User: What surface does this antibody Fv cover on its target, an SH3 domain-containing protein from Rhabditida?

Target: MVLGTALARYHYDATPDEAGGTIITMNEGDELLLLERDMGDGWTRVRHRISNAEGFVPTSYLDCKWYGSSTSR

Starting design: VH: QVQLQQWGAGLLKPSETLSLTCGVYGESFRRHLWSWVRQPPGKRLEWIGEISHSGSTKYHPSLKSRVTISLDMSKNQFSLNLTSVTAADTAVYFCARIGSGLSNFFDPWGQGTLVTVSS VL: DIQMTQSPSFVSASVGDRVTITCRASQGDTYGVAWYQQKPGKAPKLVIYAADKLQSGVPSRFSGSGSGTEFTLTISSLQPEDFATYYCQHAFGNPSFGQGTKLEIK

Co-folded model of the target and the binder:
């Protein structure tokens, strides 16, 4: 289920040390689909809109637009 | 947990270059953005700019012609240079980490450095 | 970029009072804002993030609310240590801060 959209503000490459298959690369300006909210560890699970790769990127590197914001709980 | 400590000269003459350094303890640069913010006496906080772990920067438009933020990965430090200072640049300067929830926020902050530009 | 405007600029209040501070964003969207407390000579301290999330270690008398263009910070029963200046902040694109609200004893 897609929870929102995002634009990458910054490039991010996963290093080999991060290569457990869960962290993906994004380029500045890439469009992403938001799949999960950040659980407090600074990572957000996304699907890259063009490549369809799924995995985690640094949350602070994104401009996110969440569907049905939860900020008013 | 993560702590930021900052240092640099606090008294400058007009036209000199402001140069501050922030040491990051307890965390690497990779997952966050690293920022400088200033506060002129009695006035609001002003974001100066930020840097990613790979060295990419974004700056406030009013300052971008005079500001450079840099990383030193080997020392786990990031720095601020602001050239051609005037009295309008007198402020307390803070380094800060940009963290995230639904939107980005600043936490933690360095202890602050008062920079005074004399006449 | 989004501009943040706070009101009021100044509050005079007594220990035990309830205080509400408002922050308005120049463009409406589903942003979360952060709220900071700053005492003279100190760095700002994060109080609320994502509009309504209480930062660890912050007393439960602090709460945040709002969405779209309007956000509030509420202190339900002022304590002596709460007298400070409060700032709101957003970060969609380049971050920016409100002009501050000074909360003083009276």
């Amino acid at each position: 289920m897609v929870l929102g959209t995002a634009l990458a503000r910054y490039h991010y490459d996963a290093t080999p040390d991060e290569a457990g298959g869960t962290i993906i690369t994004m380029n500045e300006g890439d469009e992403l689909l938001l799949l999960e909210r950040d659980m407090g560890d600074g990572w957000t699970r996304v699907r890259h809109r063009i490549s369809n790769a799924e995995g985690f990127v640094p949350t602070s590197y994104l401009d996110c637009k969440w569907y049905g914001s939860s900020t008013s709980r | 947990q993560v702590q930021l400590q900052q240092w640099g000269a606090g008294l400058l003459k007009p036209s000199e270059t402001l140069s501050l350094t922030c040491g990051v303890y307890g965390e690497s640069f990779r997952r966050h953005l690293w920022s400088w913010v200033r506060q002129p006496p009695g006035k609001r906080l002003e974001w100066i700019g930020e840097i990613s772990h790979s060295g990419s920067t974004k700056y406030h438009p009013s300052l971008k012609s005079r500001v450079t933020i840099s990383l030193d990965m080997s020392k786990n430090q990031f720095s601020l240079n602001l050239t051609s200072v005037t009295a309008a640049d007198t402020a307390v300067y803070f380094c800060a980490r940009i963290g995230s929830g639904l939107s980005n926020f600043f936490d933690p902050w360095g202890q602050g450095t008062l920079v005074t530009v004399s006449s | 970029d989004i501009q943040m405007t706070q009101s009021p600029s100044f509050v005079s209040a007594s220990v035990g009072d309830r205080v509400t501070i408002t922050c308005r964003a120049s463009q409406g969207d589903t942003y979360g804002v952060a709220w900071y407390q700053q005492k003279p000579g100190k760095a700002p301290k994060l109080v609320i993030y994502a509009a309504d999330k209480l930062q660890s270690g912050v007393p439960s008398r602090f709460s945040g609310s709002g969405s779209g263009t309007e956000f509030t910070l509420t202190i339900s029963s002022l304590q002596p240590e709460d007298f400070a200046t409060y700032y709101c902040q957003h970060a969609f694109g380049n971050p920016s801060f409100g002009q501050g609200t000074k909360l003083e004893i009276k």

Advisor: The heavy chain (HC) covers an aromatic patch of target Y10, Y12, W43 and Y61, bordered by R9, E18, E28 and S60. The light chain (LC) reaches R9 and the stretch from D63 to T71. Binder residues carry HC or LC, all others are the target's, and numbering is sequential along each chain. All structures and outcomes here come from computation, not experiment.

User: Imagine HC S to Y at position 52 and I to P at position 98. How does predicted affinity compare with the start?

Advisor: HC S52 rests against Y10 and Y61, while HC I98 grazes S60. Predicted affinity is far lower. No reliable pose emerges, but tyrosine may crowd the aromatic patch, or proline may distort CDR-H3.

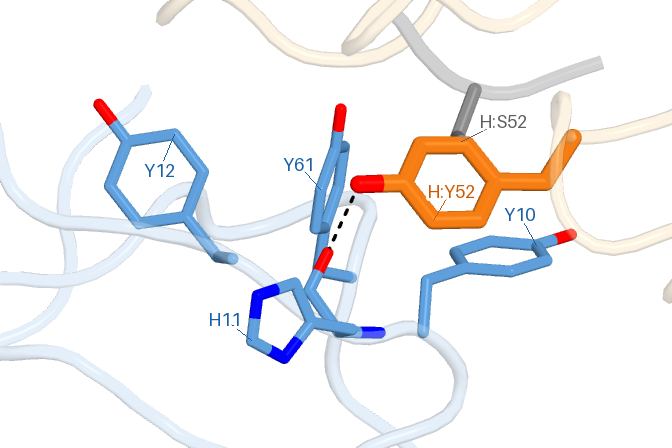
HC S to Y at position 52 beside target Y10, Y12 and Y61, with the old side chain gray, the new orange and the target blue. In every panel, a dashed line is a polar contact in that particular model; the description keeps to bonds found in a majority of the models.

User: Would HC S to L at position 56 and L to I at position 102 be preferred?

Advisor: HC S56 contacts Y10, and HC L102 contacts W66. No, the starting design is predicted to bind better. The variant's placement is uncertain, so contacts cannot explain why.

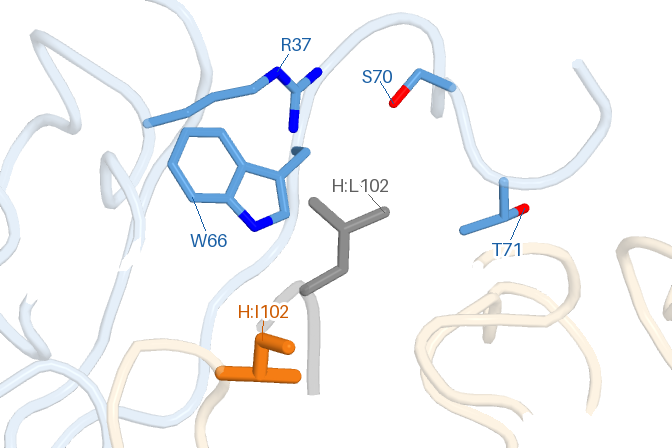
HC L to I at position 102, overlaid on the earlier pose near target R37 and W66.

User: Which way does modelled affinity move with HC L to W at position 33, K to G at position 58 and S to G at position 100?

Advisor: HC L33 nestles among Y10, S60 and Y61. HC K58 lies against R9 and Y10 and forms a salt bridge with E28, while HC S100 meets T59 and S60. Modelled affinity moves sharply downward. There is no dependable pose, though crowding by tryptophan and loss of the salt bridge are plausible causes.

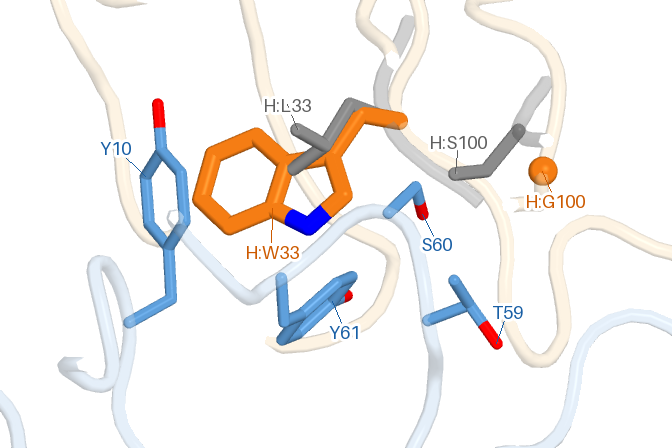
HC L to W at position 33 and S to G at position 100, overlaid on the earlier pose near target Y10, T59, S60 and Y61.

User: Imagine HC R to G at position 31 and S to V at position 52, with LC A to S at position 51. How does that compare?

Advisor: HC R31 leans on W43, HC S52 on Y10 and Y61, and LC A51 has no steady contact. Predicted affinity is higher, making this the best design so far. HC V52 keeps the same partners, HC G31 skims Y12, P58, S60 and Y61, and LC S51 stays unengaged. HC H53 loses some contact with Y61, and HC S100 with T59. A compact hydrophobic valine may suit the rings, though no mutation is tested alone.

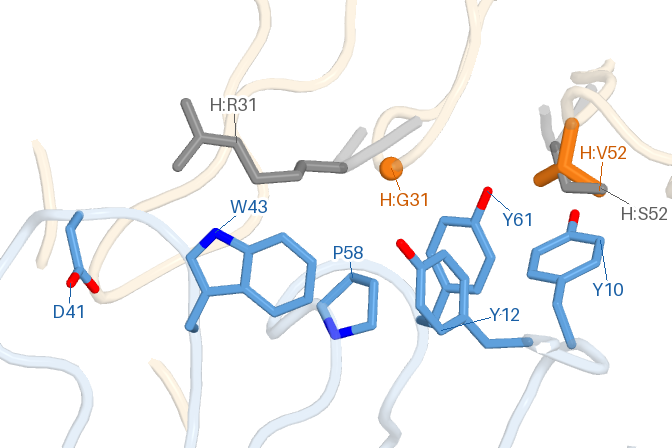
HC R to G at position 31 and S to V at position 52, with target Y10, W43 and Y61.

User: Would adding HC G to W at position 31 and K to L at position 58 be preferred?

Advisor: HC G31 only skims the target, while HC K58 contacts R9 and Y10 and pairs with E28. No, the best design so far is predicted to bind far better. The pose is unresolved, but leucine cannot form the salt bridge, and tryptophan may not fit.

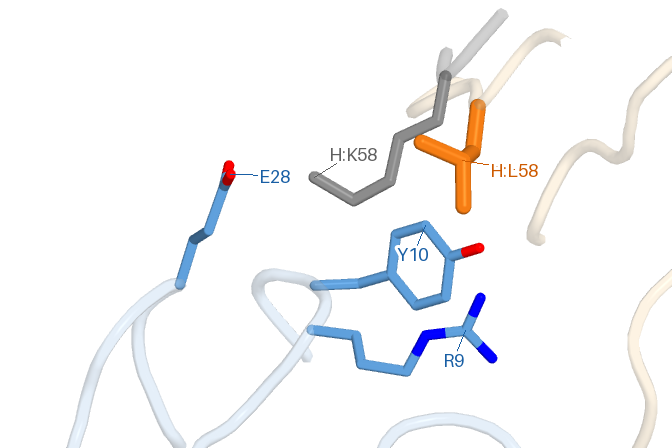
HC K to L at position 58, with target R9, Y10 and E28.

User: Where does predicted affinity go with HC G to Y at position 99 and S to G at position 100?

Advisor: HC G99 brushes S60, and HC S100 brushes D41 and G42. Predicted affinity goes upward, and both mutations carry forward. HC Y99 hydrogen-bonds to the backbone of G40 and G42, HC G100 lightly touches D38, G42, T59 and S60, and HC N104 gains a hydrogen bond to the S60 backbone. Tyrosine's reach probably helps, perhaps aided by glycine's flexibility.

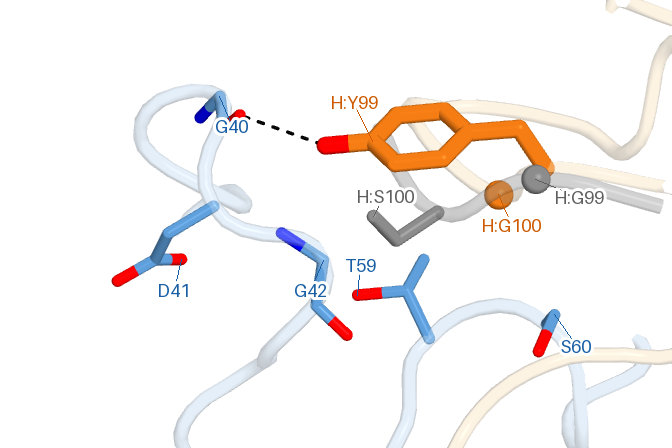
HC G to Y at position 99 and S to G at position 100, with target G40, D41, G42 and S60.

User: Suppose HC changes from G to N at position 31 and L to R at position 102. How does it compare?

Advisor: The HC G31 backbone now hydrogen-bonds to S60, and HC L102 grazes R37. Expected affinity is much lower. HC N31 keeps that bond, adds one to Y12 and contacts W43, while HC R102 skims D38 and T59. These contacts do not explain the drop.

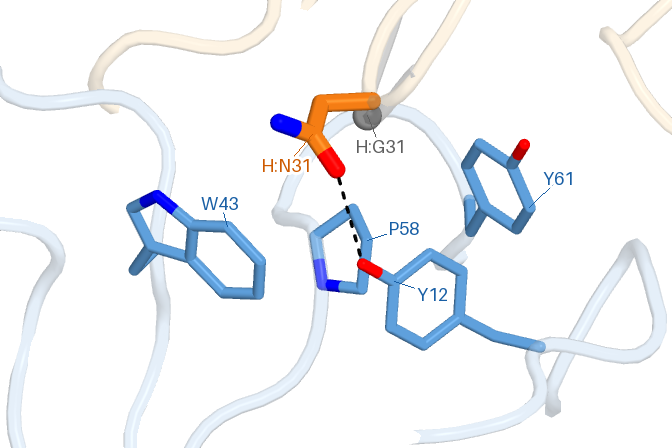
HC G to N at position 31, with target Y12, W43, P58 and Y61.

User: Is a design with HC L to H at position 33 and S to M at position 56, plus LC Y to M at position 31, preferable?

Advisor: HC L33 sits against Y10, S60 and Y61, HC S56 against Y10, and LC Y31 against C64. No, its predicted binding is far weaker. HC H33 hydrogen-bonds to the S60 backbone but leaves the tyrosines, HC M56 meets Y10 and H11, and LC M31 scarcely reaches C64. The pose shifts, and HC R30 loses its hold on Y12 and D13. Disrupted packing over the aromatic patch may be responsible.

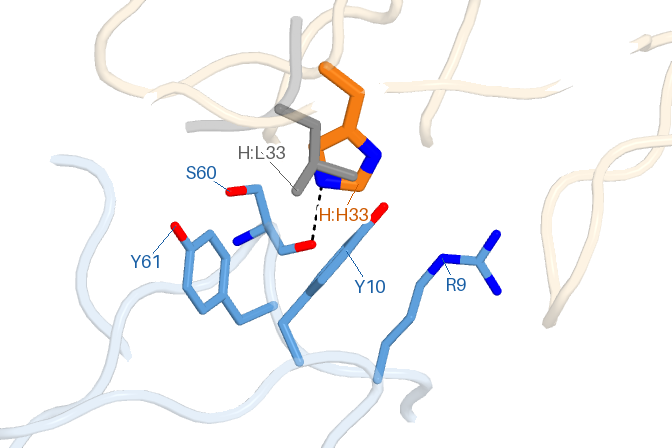
HC L to H at position 33, with target Y10, S60 and Y61.

User: Which way does computed affinity move with HC S to M at position 56 and L to A at position 102?

Advisor: HC S56 rests on Y10, and HC L102 just reaches R37. Computed affinity falls steeply. HC M56 contacts Y10 and E28, while HC A102 has no lasting partner. Methionine may be too bulky there, or alanine may support the loop less well.

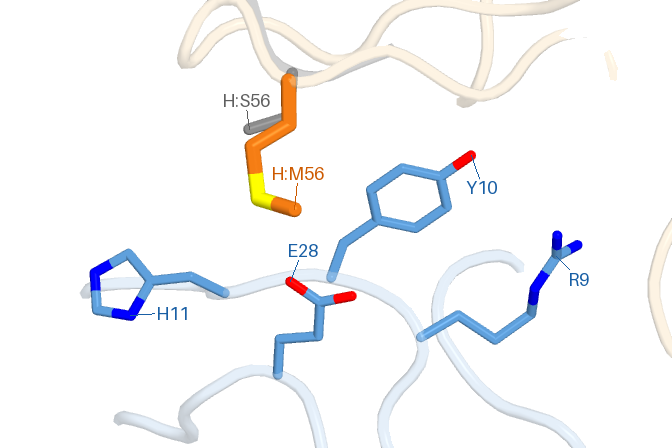
HC S to M at position 56, with target Y10, H11 and E28.

User: Picture HC S to G at position 103 and F to G at position 105. How does that compare?

Advisor: Neither residue steadily touches the target. Predicted affinity is higher, so both mutations stay. The glycines make no steady contact either, but HC Y99 now settles against D41, while HC N104 loses its hydrogen bond to S60. The benefit is probably indirect, through the shape of CDR-H3.

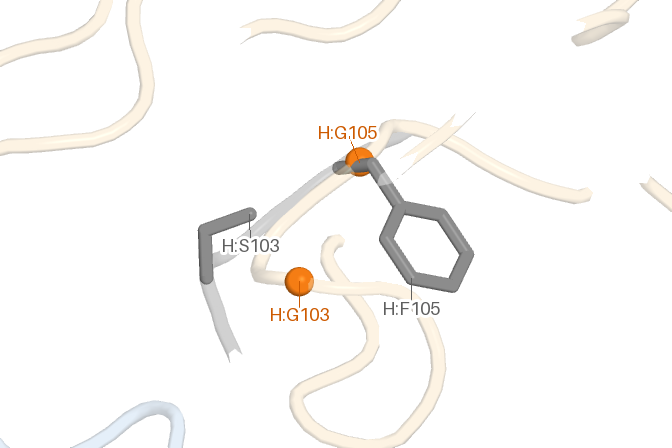
HC S to G at position 103 and F to G at position 105, with the old binder overlaid on the new pose and no target residue close enough to draw.

User: Would HC L to D at position 33 and S to A at position 56 be preferred?

Advisor: Both original residues touch Y10, and HC L33 also meets S60 and Y61. No, the best design so far has much stronger predicted binding. No trustworthy pose results, but burying a charge against aromatic rings is likely costly.

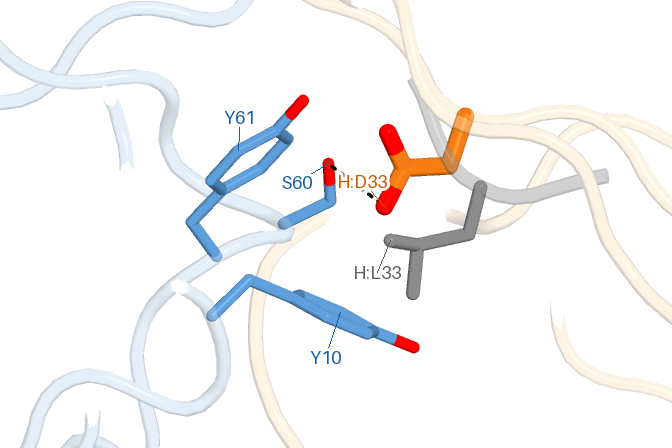
HC L to D at position 33, with target Y10, S60 and Y61.

User: Where does modelled affinity go with HC H to M at position 32 and H to V at position 53?

Advisor: HC H32 brushes S60 and Y61, while HC H53 lies against Y12 and hydrogen-bonds to Y61. Modelled affinity goes downward. HC M32 keeps the light contacts, but HC V53 only grazes Y61, and HC R30 loses its bond to the D13 backbone. These losses apparently outweigh a new HC Y99 bond to the D41 backbone and LC K53 contact with R73.

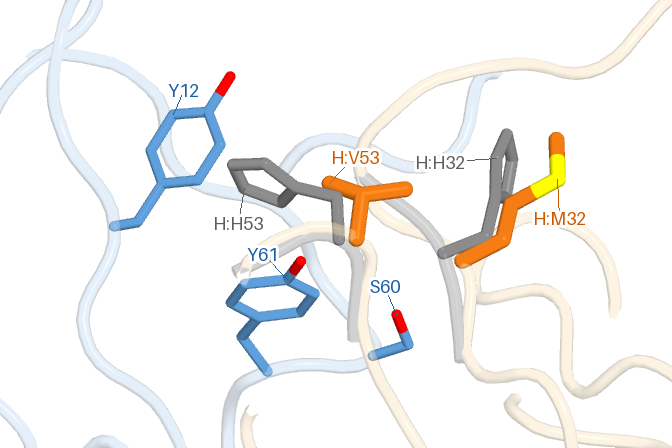
HC H to M at position 32 and H to V at position 53, with target Y12, S60 and Y61.

User: Imagine HC Y to K at position 99, with LC S to L at position 51 and F to G at position 92. How does it compare?

Advisor: HC Y99 engages G40 and D41, LC S51 has no steady partner, and LC F92 covers D63, C64 and K65. Predicted affinity is far lower. LC L51 reaches S70, but HC K99 disengages and LC G92 merely skims D63. Losing the aromatic side chains probably loosens both contact patches.

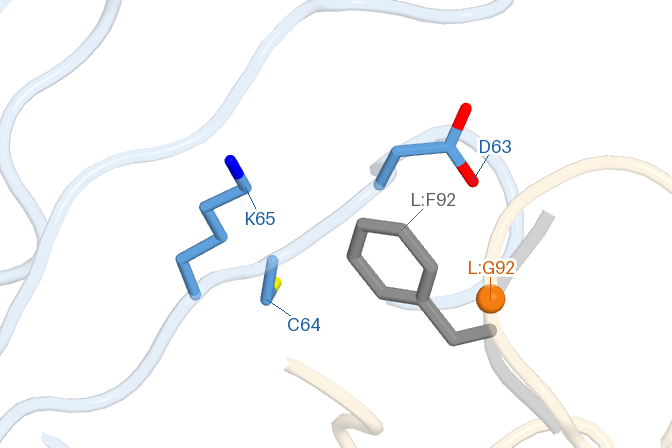
LC F to G at position 92, with target D63, C64 and K65.

User: Would HC K to R at position 58 and G to W at position 100 be favored?

Advisor: HC K58 contacts R9, Y10 and E28, while HC G100 lightly touches D38, G42, T59 and S60. No, predicted binding is much weaker, and no convincing pose appears. Tryptophan may lack room, though arginine could also fit poorly despite keeping the charge.

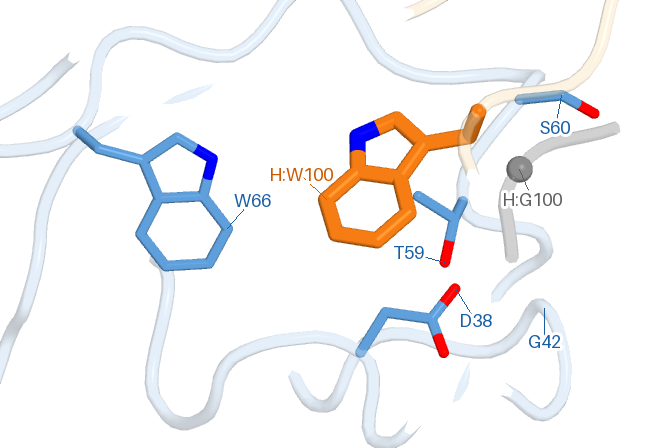
HC G to W at position 100, with target D38, G42, T59 and S60.

User: Which way does predicted affinity move with HC E to W at position 50, plus LC A to N at position 50 and S to H at position 51?

Advisor: HC E50 forms a salt bridge with R9 and hydrogen-bonds to Y10 while resting against it. Neither LC residue makes steady contact. Predicted affinity drops sharply. The pose is uncertain, but replacing that glutamate with a bulky ring is the likeliest cause.

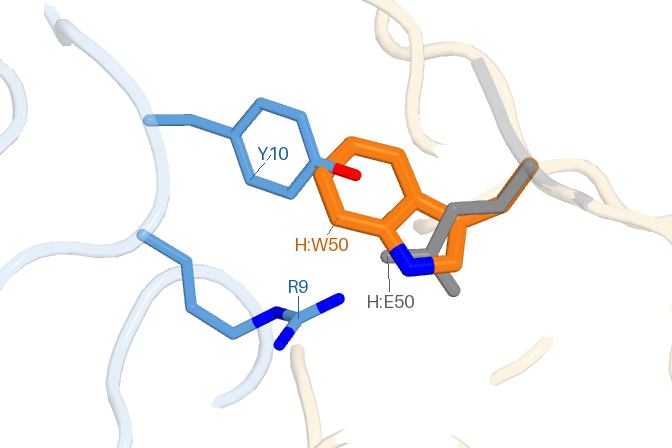
HC E to W at position 50, overlaid on the earlier pose near target R9 and Y10.

User: Which design is best overall, and what does this target want?

Advisor: The best design is: VH: QVQLQQWGAGLLKPSETLSLTCGVYGESFRGHLWSWVRQPPGKRLEWIGEIVHSGSTKYHPSLKSRVTISLDMSKNQFSLNLTSVTAADTAVYFCARIYGGLGNGFDPWGQGTLVTVSS VL: DIQMTQSPSFVSASVGDRVTITCRASQGDTYGVAWYQQKPGKAPKLVIYASDKLQSGVPSRFSGSGSGTEFTLTISSLQPEDFATYYCQHAFGNPSFGQGTKLEIK

It carries HC G31, V52, Y99, G100, G103 and G105 with LC S51. Its interface is confidently modelled, and its predicted binding is far better than the start's.

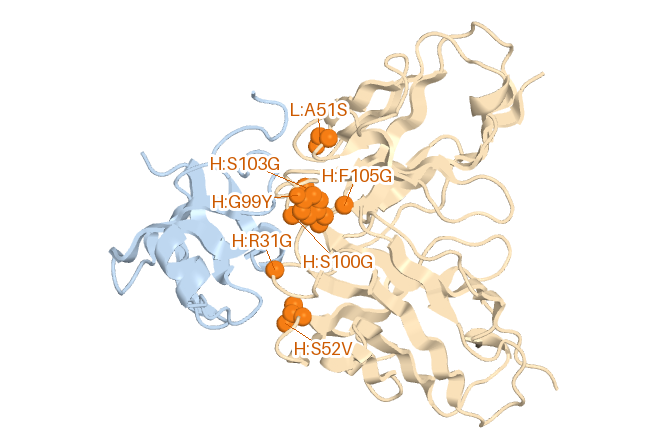
The final complex, with the target pale blue, the binder pale orange and side chains differing from the start as orange spheres.

The predictions favor modest hydrophobic side chains, HC L33 and V52, against Y10 and Y61, with HC H53 hydrogen-bonding to Y61. Complementary charges surround them: HC R30 with E18, HC E50 with R9, and HC K58 with E28. Aromatic residues extend the interface, HC Y99 at G40 and D41, and LC F92 along D63 to K65.

Because the mutations come in groups, single-position advice is inference. The favored designs keep HC 31, 56 and 100 small and CDR-H3 rich in glycine. They avoid bulky rings at HC 33, 50 and 52, polar replacements at HC 33, and loss of the salt bridges.